Side-chain replacements in a nanobody against an HTH rpiR-type domain

The target is an HTH rpiR-type domain-containing protein from Bacillales.

Target sequence: MSICESIKKRFIRLSKGQRRVAQFVLNDPSIVTTKIAAEVGKIAGVSESTVIRFCYAMDFAGYSELQRRMKEDLAYQK

Starting nanobody, numbered sequentially rather than by an antibody scheme: QVQLVESGGGLVQAGGSLRLSCAASGSISGIFESGWYRQAPGKQRELVAAIPRGFPEFYADSVKGRFTLSRDNAKNTVYLQMNSLKPEDTAVYYCNVDAEPDYWGQGTQVTVSS

A model of the two together, with the target as the first chain:
């Protein structure tokens, strides 16, 4: 299951701010692979801590794990 | 600036129905989701129902099957049909349109008597 598919499956269990992060990531997954958590927060109009909590809601240890997993997913898709 | 205007709240006996309306004063671009929240005295504001961009509407478990969210885009209006009301549904209900900026109505009181 790709990261984007996992996000969609968990979407309704996210907080309001985390759903904002999810929408931006689903629209352009490359924001995760190219930007730090603070920049993603700025783009989504939420705090950096909301981005971190989004990662925890996705069962990652933090933003770095989300980045790594997304880079793997996007590379695999070709 | 766009304003959200709520209406339709009031006092109703348990088992009754109410229909809340939320009209936007103009077009809002960049909407992530629209919906309704509620806050009972002494409690935190909680989600009731939402319709996110690109997803079906969803409901809090406590209202699922009794409440229906709908939208009339031509009128820039969101509705919440509340059926089989319980005293536990007593709260101030807030309309929300999550965009840039995040828009909130001022709230409408719903009181369900036993």
């Amino acid at each position: 299951m790709s990261i984007c598919e996992s996000i969609k499956k968990r979407f309704i269990r996210l907080s309001k701010g985390q759903r904002r992060v999810a929408q931006f990531v689903l629209n352009d997954p490359s924001i995760v692979t190219t930007k730090i958590a603070a920049e993603v927060g700025k783009i989504a109009g939420v705090s950096e801590s909301t981005v971190i909590r989004f990662c925890y809601a996705m069962d990652f240890a933090g933003y770095s794990e989300l980045q790594r997993r997304m880079k793997e997913d996007l590379a695999y898709q070709k | 600036q766009v304003q959200l205007v709520e209406s339709g709240g009031g006092l109703v006996q348990a088992g009754g129905s109410l229909r809340l309306s939320c009209a936007a004063s103009g077009s809002i671009s960049g909407i992530f989701e629209s919906g309704w929240y509620r806050q009972a005295p002494g409690k935190q504001r909680e989600l009731v129902a939402a319709i996110p961009r690109g997803f079906p509407e969803f409901y809090a478990d406590s209202v699922k099957g009794r409440f229906t969210l709908s939208r009339d885009n031509a009128k820039n209006t969101v509705y919440l049909q509340m059926n089989s009301l319980k005293p536990e549904d007593t709260a101030v209900y807030y309309c929300n349109v999550d965009a840039e900026p995040d828009y909130w109505g001022q709230g409408t009181q719903v009181t369900v008597s036993s």

All structures and binding effects here are computed predictions that only experiments could confirm.

Round 1. Binder F32 rests against target R20 and F24, and binder R53 makes a backbone hydrogen bond with target Q23. F32Q with R53N: keep or toss? Prediction: Toss; computed binding worsens sharply. The model cannot place the variant reliably, so its contacts are unknown. A polar glutamine may be a poor partner for target F24, though either replacement could be responsible.

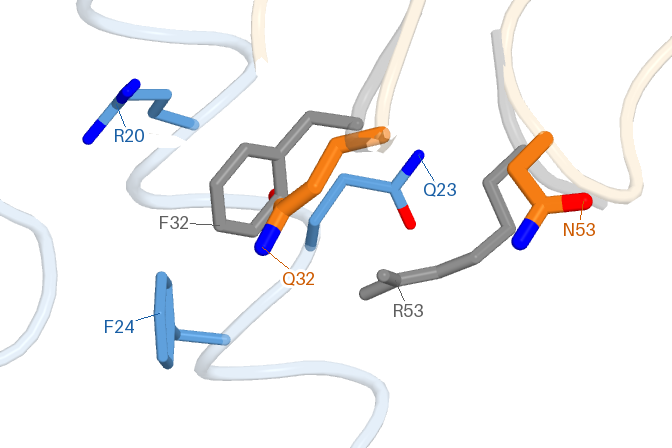
F32Q and R53N on the parent pose near target R20, Q23 and F24, with old side chains gray, new ones orange and target residues blue. Here and below, any dashes link polar atoms that lie close in one sampled model; the discussion ignores those that don't recur across predictions.

Round 2. In the binder's CDR3 loop, N96 grazes target K16, D98 forms salt bridges with target K16 and R20, and A99 has a backbone hydrogen bond to that arginine. Are N96G, D98N and A99P likely to make the binder stickier? Prediction: No, it is expected to be far less sticky. No dependable complex emerges. Asparagine lacks the charge for salt bridges, and proline may distort the neighboring backbone.

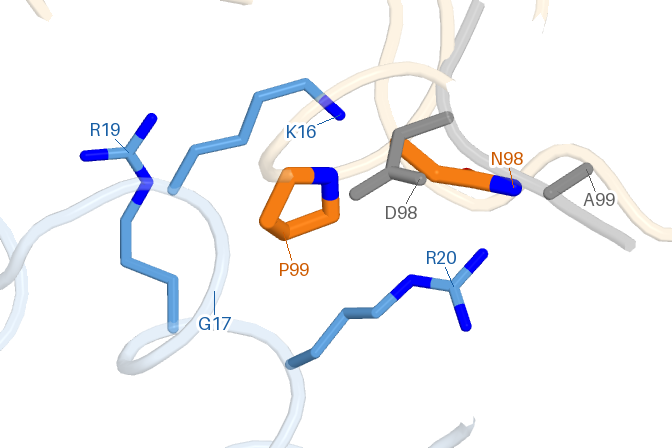
D98N and A99P on the parent pose, near target K16, R19 and R20.

Round 3. Binder F55 touches target K8, F11 and L26, while binder F58 touches target I12 and R19. Binder D98 and D102 both pair with target K16. Can the F55L, F58I, D98Q, D102Y variant out-bind the parent sequence, the best design so far? Prediction: No, it falls far short in the model. Its placement is uncertain; losing two acids beside a lysine is one plausible cause.

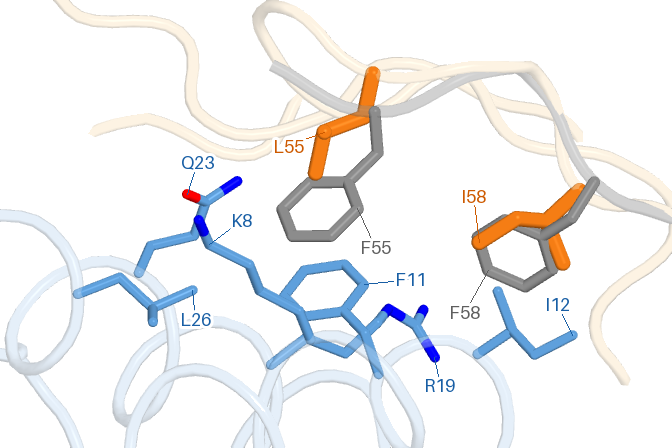
F55L and F58I on the parent pose, near target K8, F11, I12 and R19.

Round 4. Binder E33 forms a salt bridge with target R19, and binder N96 and D98 face target K16. What consequence do E33D, N96Q and D98Q have? Prediction: Modelled binding becomes much weaker, with no settled arrangement. The shorter aspartate may struggle to reach target R19, while D98Q removes a charge altogether.

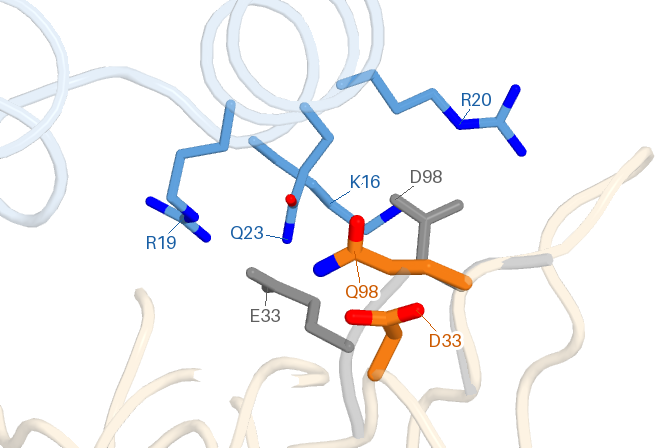
D98Q and E33D on the parent pose, near target K16, R19 and R20.

Round 5. Binder F32 and F58 cover target F24 and I12 respectively, and binder D98 and D102 share target K16. Compared with the parent sequence, do F32V, F58M, D98H and D102Y improve binding? Prediction: No, predicted binding declines steeply. The new contacts cannot be read, but removing two rings and two acids probably costs both packing and electrostatic attraction.

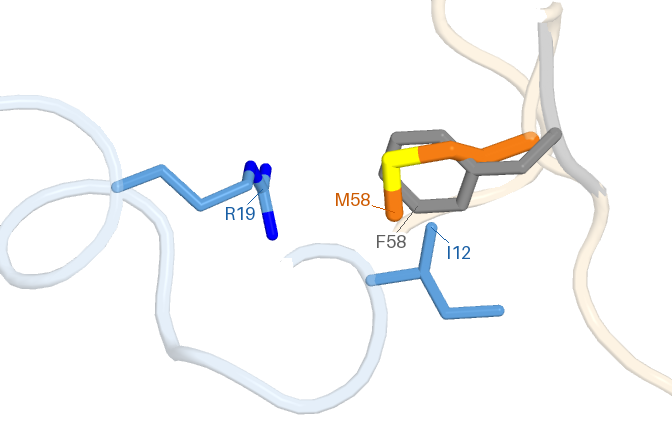
F58M on the parent pose, near target I12 and R19.

Round 6. Binder F32, A99 and E100 all meet target R20, through packing, a backbone hydrogen bond and a salt bridge respectively. Do F32D, A99G and E100Y weaken binding? Prediction: Yes, greatly, in the model, which finds no convincing fit. Aspartate may be costly to bury against target F24, even with an arginine nearby, and glycine may loosen CDR3.

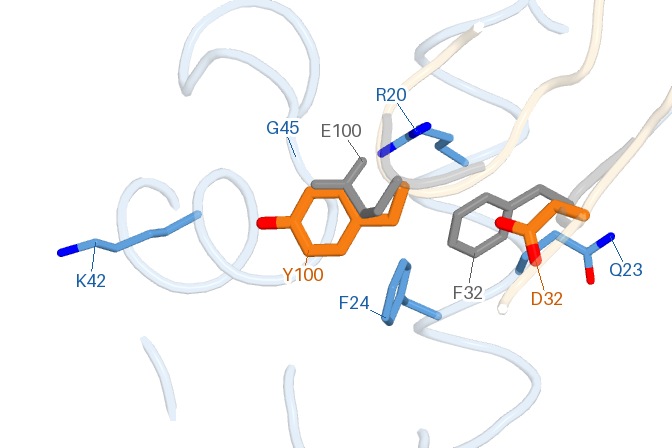
F32D and E100Y on the parent pose, near target R20, F24 and K42.

Round 7. Binder E33 pairs with target R19, and binder F55 lies across target K8, F11 and L26. E33R with F55G: keep or toss? Prediction: Toss; computed binding is far worse, and the binder's position is unresolved. Arginine would be expected to repel target R19, while glycine offers no side chain to cover the nonpolar patch.

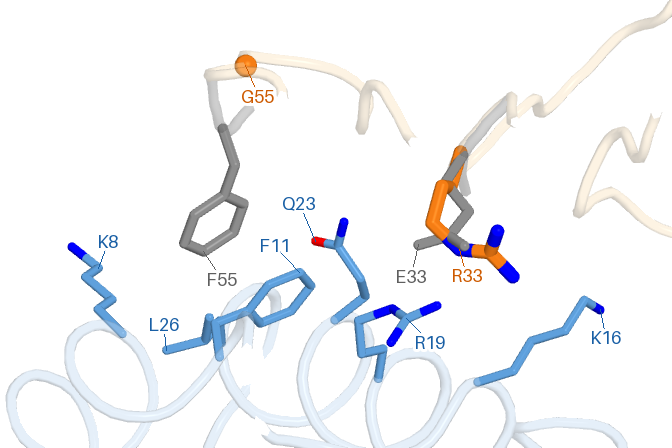
F55G and E33R on the parent pose, near target K8, F11, R19 and L26.

Round 8. Binder F55 covers that same patch, and binder A99 has its backbone bond to target R20. Are F55Y and A99T likely to make the binder stickier? Prediction: No, it is predicted to be much less sticky. No trustworthy structure is available to explain this. Each replacement adds a hydroxyl that may lack room or a partner.

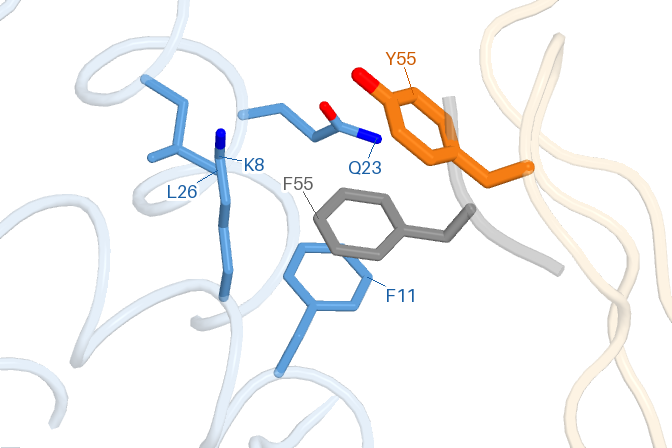
F55Y on the parent pose, near target K8, F11, Q23 and L26.

Round 9. Binder F55 and F58 sit against target F11 and I12 respectively. Can the F55W, F58W variant out-bind the parent sequence? Prediction: No, its modelled binding falls far short. The geometry is uncertain, but at least one tryptophan may be too bulky for its site.

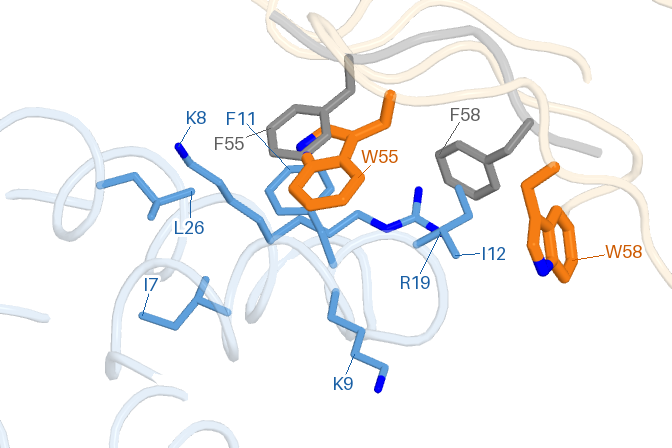
F55W and F58W near target K8, F11, I12, R19 and L26.

Round 10. Binder F32, F55 and F58 contact target F24, F11 and I12 respectively, and binder D102 pairs with target K16. What do F32I, F55W, F58M and D102K do to binding? Prediction: Computed binding becomes far weaker, without a clear docking position. Placing lysine opposite target K16 is a natural suspect, although three packing residues change with it.

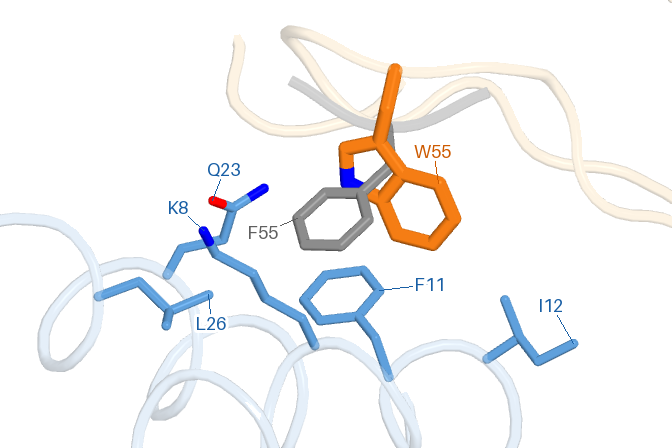
F55W on the parent pose, near target K8, F11, I12 and L26.

Round 11. Binder F32 and E100 both contact target R20, and binder F55 leans on target F11. Do F32Y, F55W and E100D improve on the parent sequence? Prediction: No, expected binding declines heavily, and no reliable interface appears. Every replacement stays within its chemical class, which suggests that size and shape matter too.

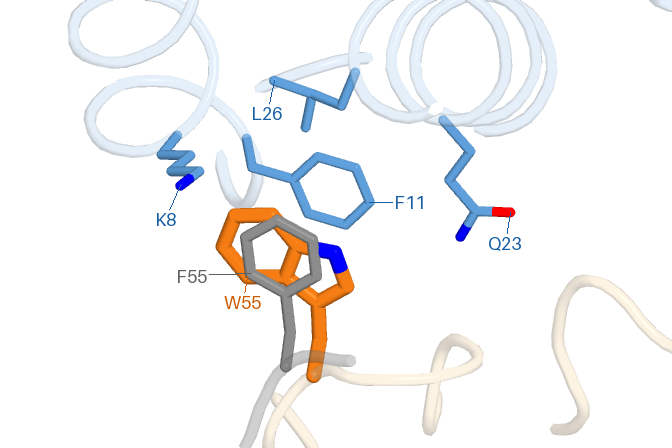
F55W near target K8, F11, Q23 and L26.

Round 12. Binder F32 rests on target R20 and F24, whereas binder G30 and G54 make no lasting contact. Do G30N, F32L and G54Y weaken binding? Prediction: No, they greatly strengthen predicted binding, and this variant becomes the parent sequence. Binder L32 keeps both partners and adds packing and a backbone hydrogen bond with target Q23. Binder Y54 lies against target Q23, L26 and N27, with a backbone hydrogen bond to the first and a hydrogen bond to the last. Elsewhere, binder F55 trades target L26 for I12, and binder A99 loses its bond to target R20. Covering more of the target helix probably drives the gain, but no single replacement is isolated.

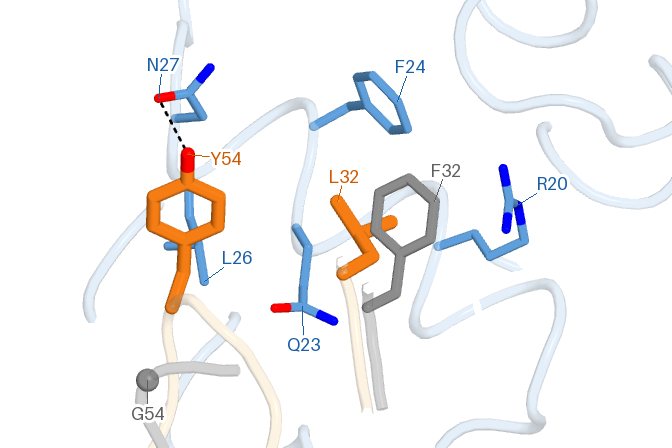
F32L and G54Y near target R20, Q23, F24, L26 and N27.

Round 13. Binder E33 still pairs with target R19, and binder F55 now touches target K8, F11 and I12. E33W with F55R: keep or toss? Prediction: Toss; modelled binding worsens drastically, leaving no credible complex. Tryptophan cannot form the salt bridge, and arginine probably brings unwelcome positive charge toward target K8.

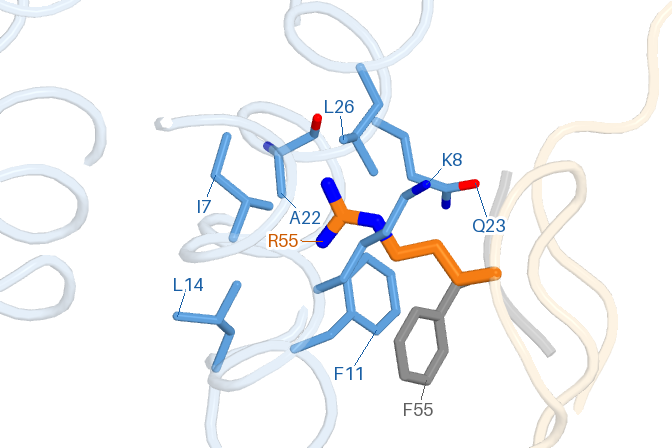
F55R on the parent pose, near target K8, F11 and L26.

Round 14. Binder F55 contacts target K8, F11 and I12, while binder S29, E100 and P101 have no stable partners in this parent sequence. Are S29P, F55M, E100D and P101D likely to make the binder stickier? Prediction: Yes, it is expected to be stickier, and all four carry forward. Binder M55 touches target K8, F11 and L26, and binder A99 regains its backbone bond to target R20. Flexible, nonpolar methionine may fit the patch well, though the other replacements could help by reshaping the loops.

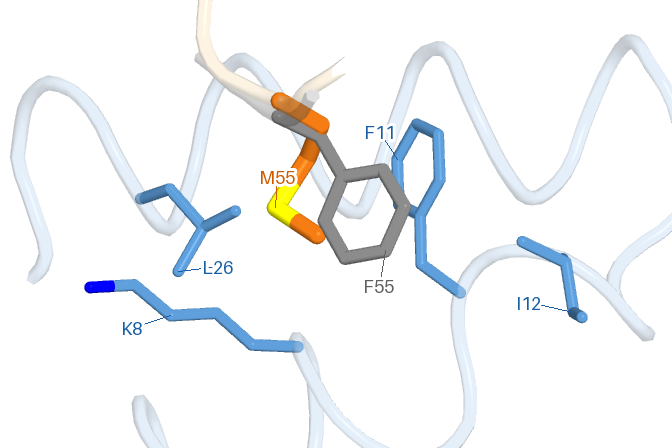
F55M near target K8, F11, I12 and L26.

Round 15. Binder P52 touches target F11, binder N96 grazes target K16, and binder D98 and D102 form salt bridges with that lysine. Can the P52F, N96D, D98H, D102S variant out-bind the parent sequence? Prediction: No, its computed binding falls far short. Binder F52 reaches target F11, I12 and Q23, and binder D96 and D100 pair with target K16 and R20 respectively. However, the salt bridges from binder positions 98 and 102 vanish, and binder F58 loses target F11 and R19. The new contacts apparently cannot repay those losses.

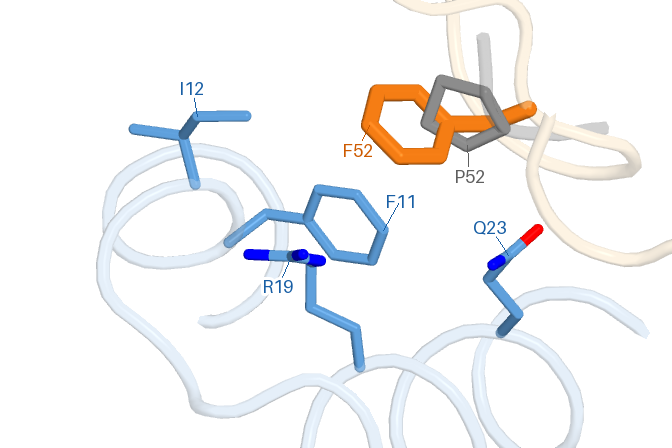
P52F near target F11, I12, R19 and Q23.

Round 16. Binder P56 and E57, in CDR2, make no consistent contact with the target. What consequence do P56G and E57N have? Prediction: Modelled binding becomes much weaker. Neither new residue engages the target, and neighboring binder M55 loses target L26. That alone hardly explains so large a drop; altered loop shape or lost negative charge may contribute.

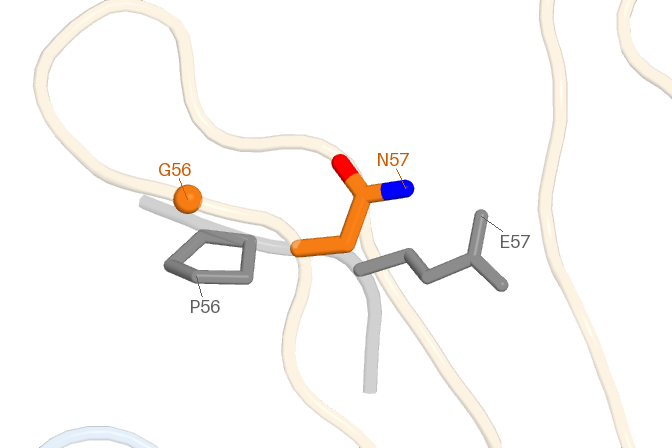
P56G and E57N, with no target residue close enough to draw.

Round 17. Binder P56 has no regular target partner, while binder F58 lies against target F11, I12 and R19. Compared with the parent sequence, do P56G and F58A improve binding? Prediction: Yes, predicted binding improves, and both are kept. Binder A58 touches only target I12, but binder L47 now meets target I12 and R19, and binder E33 adds packing against that arginine. A few contacts go, including the hydrogen bond from binder Y54 to target N27. Removing the ring may let the framework approach. Because P56G also appears in round 16, the different outcomes seem to turn on its companion replacement.

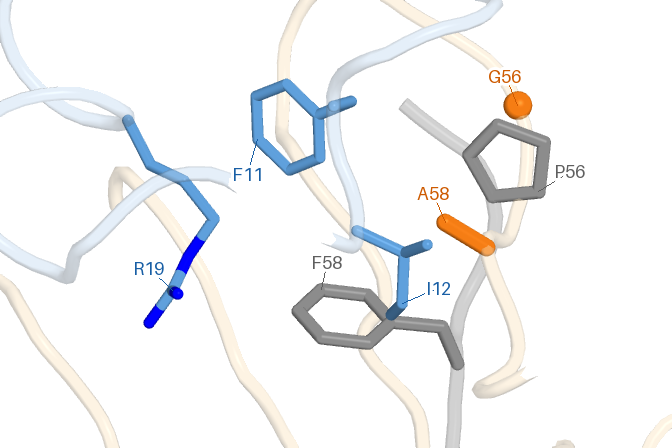
F58A and P56G near target F11, I12 and R19.

Round 18. Binder L32 and R53 make backbone hydrogen bonds with target Q23, binder E33 pairs with target R19, and binder Y59 brushes target I12. Do L32Y, E33F, R53E and Y59Q weaken binding? Prediction: Yes, computed binding drops severely, and no firm placement is found. Losing the salt bridge and crowding binder position 32 are both plausible causes.

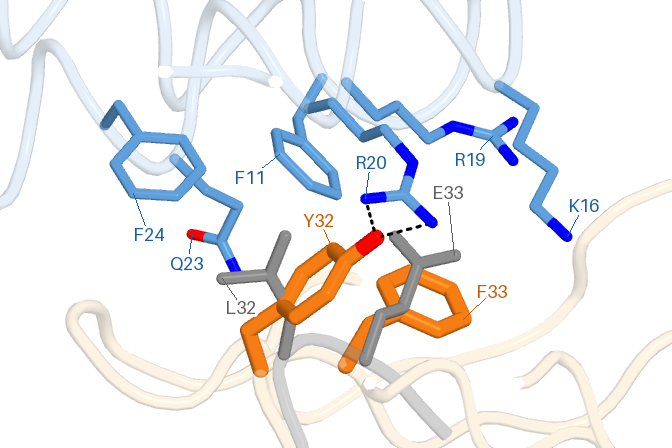
L32Y and E33F near target R19, R20, Q23 and F24.

The best design overall comes from round 17 and is predicted to bind far better than the start. It carries S29P, G30N, F32L, G54Y, F55M, P56G, F58A, E100D and P101D.

Final sequence: QVQLVESGGGLVQAGGSLRLSCAASGSIPNILESGWYRQAPGKQRELVAAIPRYMGEAYADSVKGRFTLSRDNAKNTVYLQMNSLKPEDTAVYYCNVDADDDYWGQGTQVTVSS

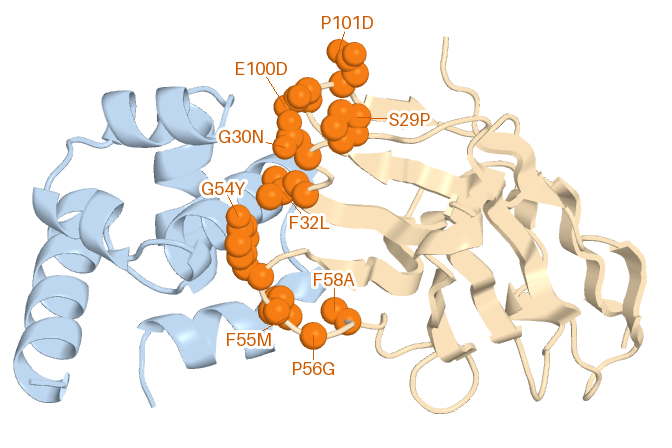
The final complex, with the target pale blue, the binder pale orange and side chains that differ from the start as orange spheres.

The predictions favor a binder that meets this target's basic, helical face with acids. Binder E33 pairs with target R19, binder D98 with target K16 and R20, binder D102 with target K16, and binder D61 with target R13. Binder Y37 and N96 add hydrogen bonds to target R19 and K16 respectively.

Beside those charges, the predictions favor modestly sized nonpolar side chains: binder L32 against target F24, binder P52 and M55 around target F11, and a small binder A58 sharing target I12 with binder L47. There is room for a ring at binder position 54, where tyrosine covers target Q23 and N27. Backbone hydrogen bonds from binder positions 32, 53 and 54 converge on target Q23.

The predictions argue against removing or reversing the charges at binder positions 33, 98 and 102, placing polar residues at 32, or using tryptophan, tyrosine, arginine or glycine at 55. Even loop residues without direct contacts deserve care. Because every round combines replacements, each of these single-position preferences remains an inference.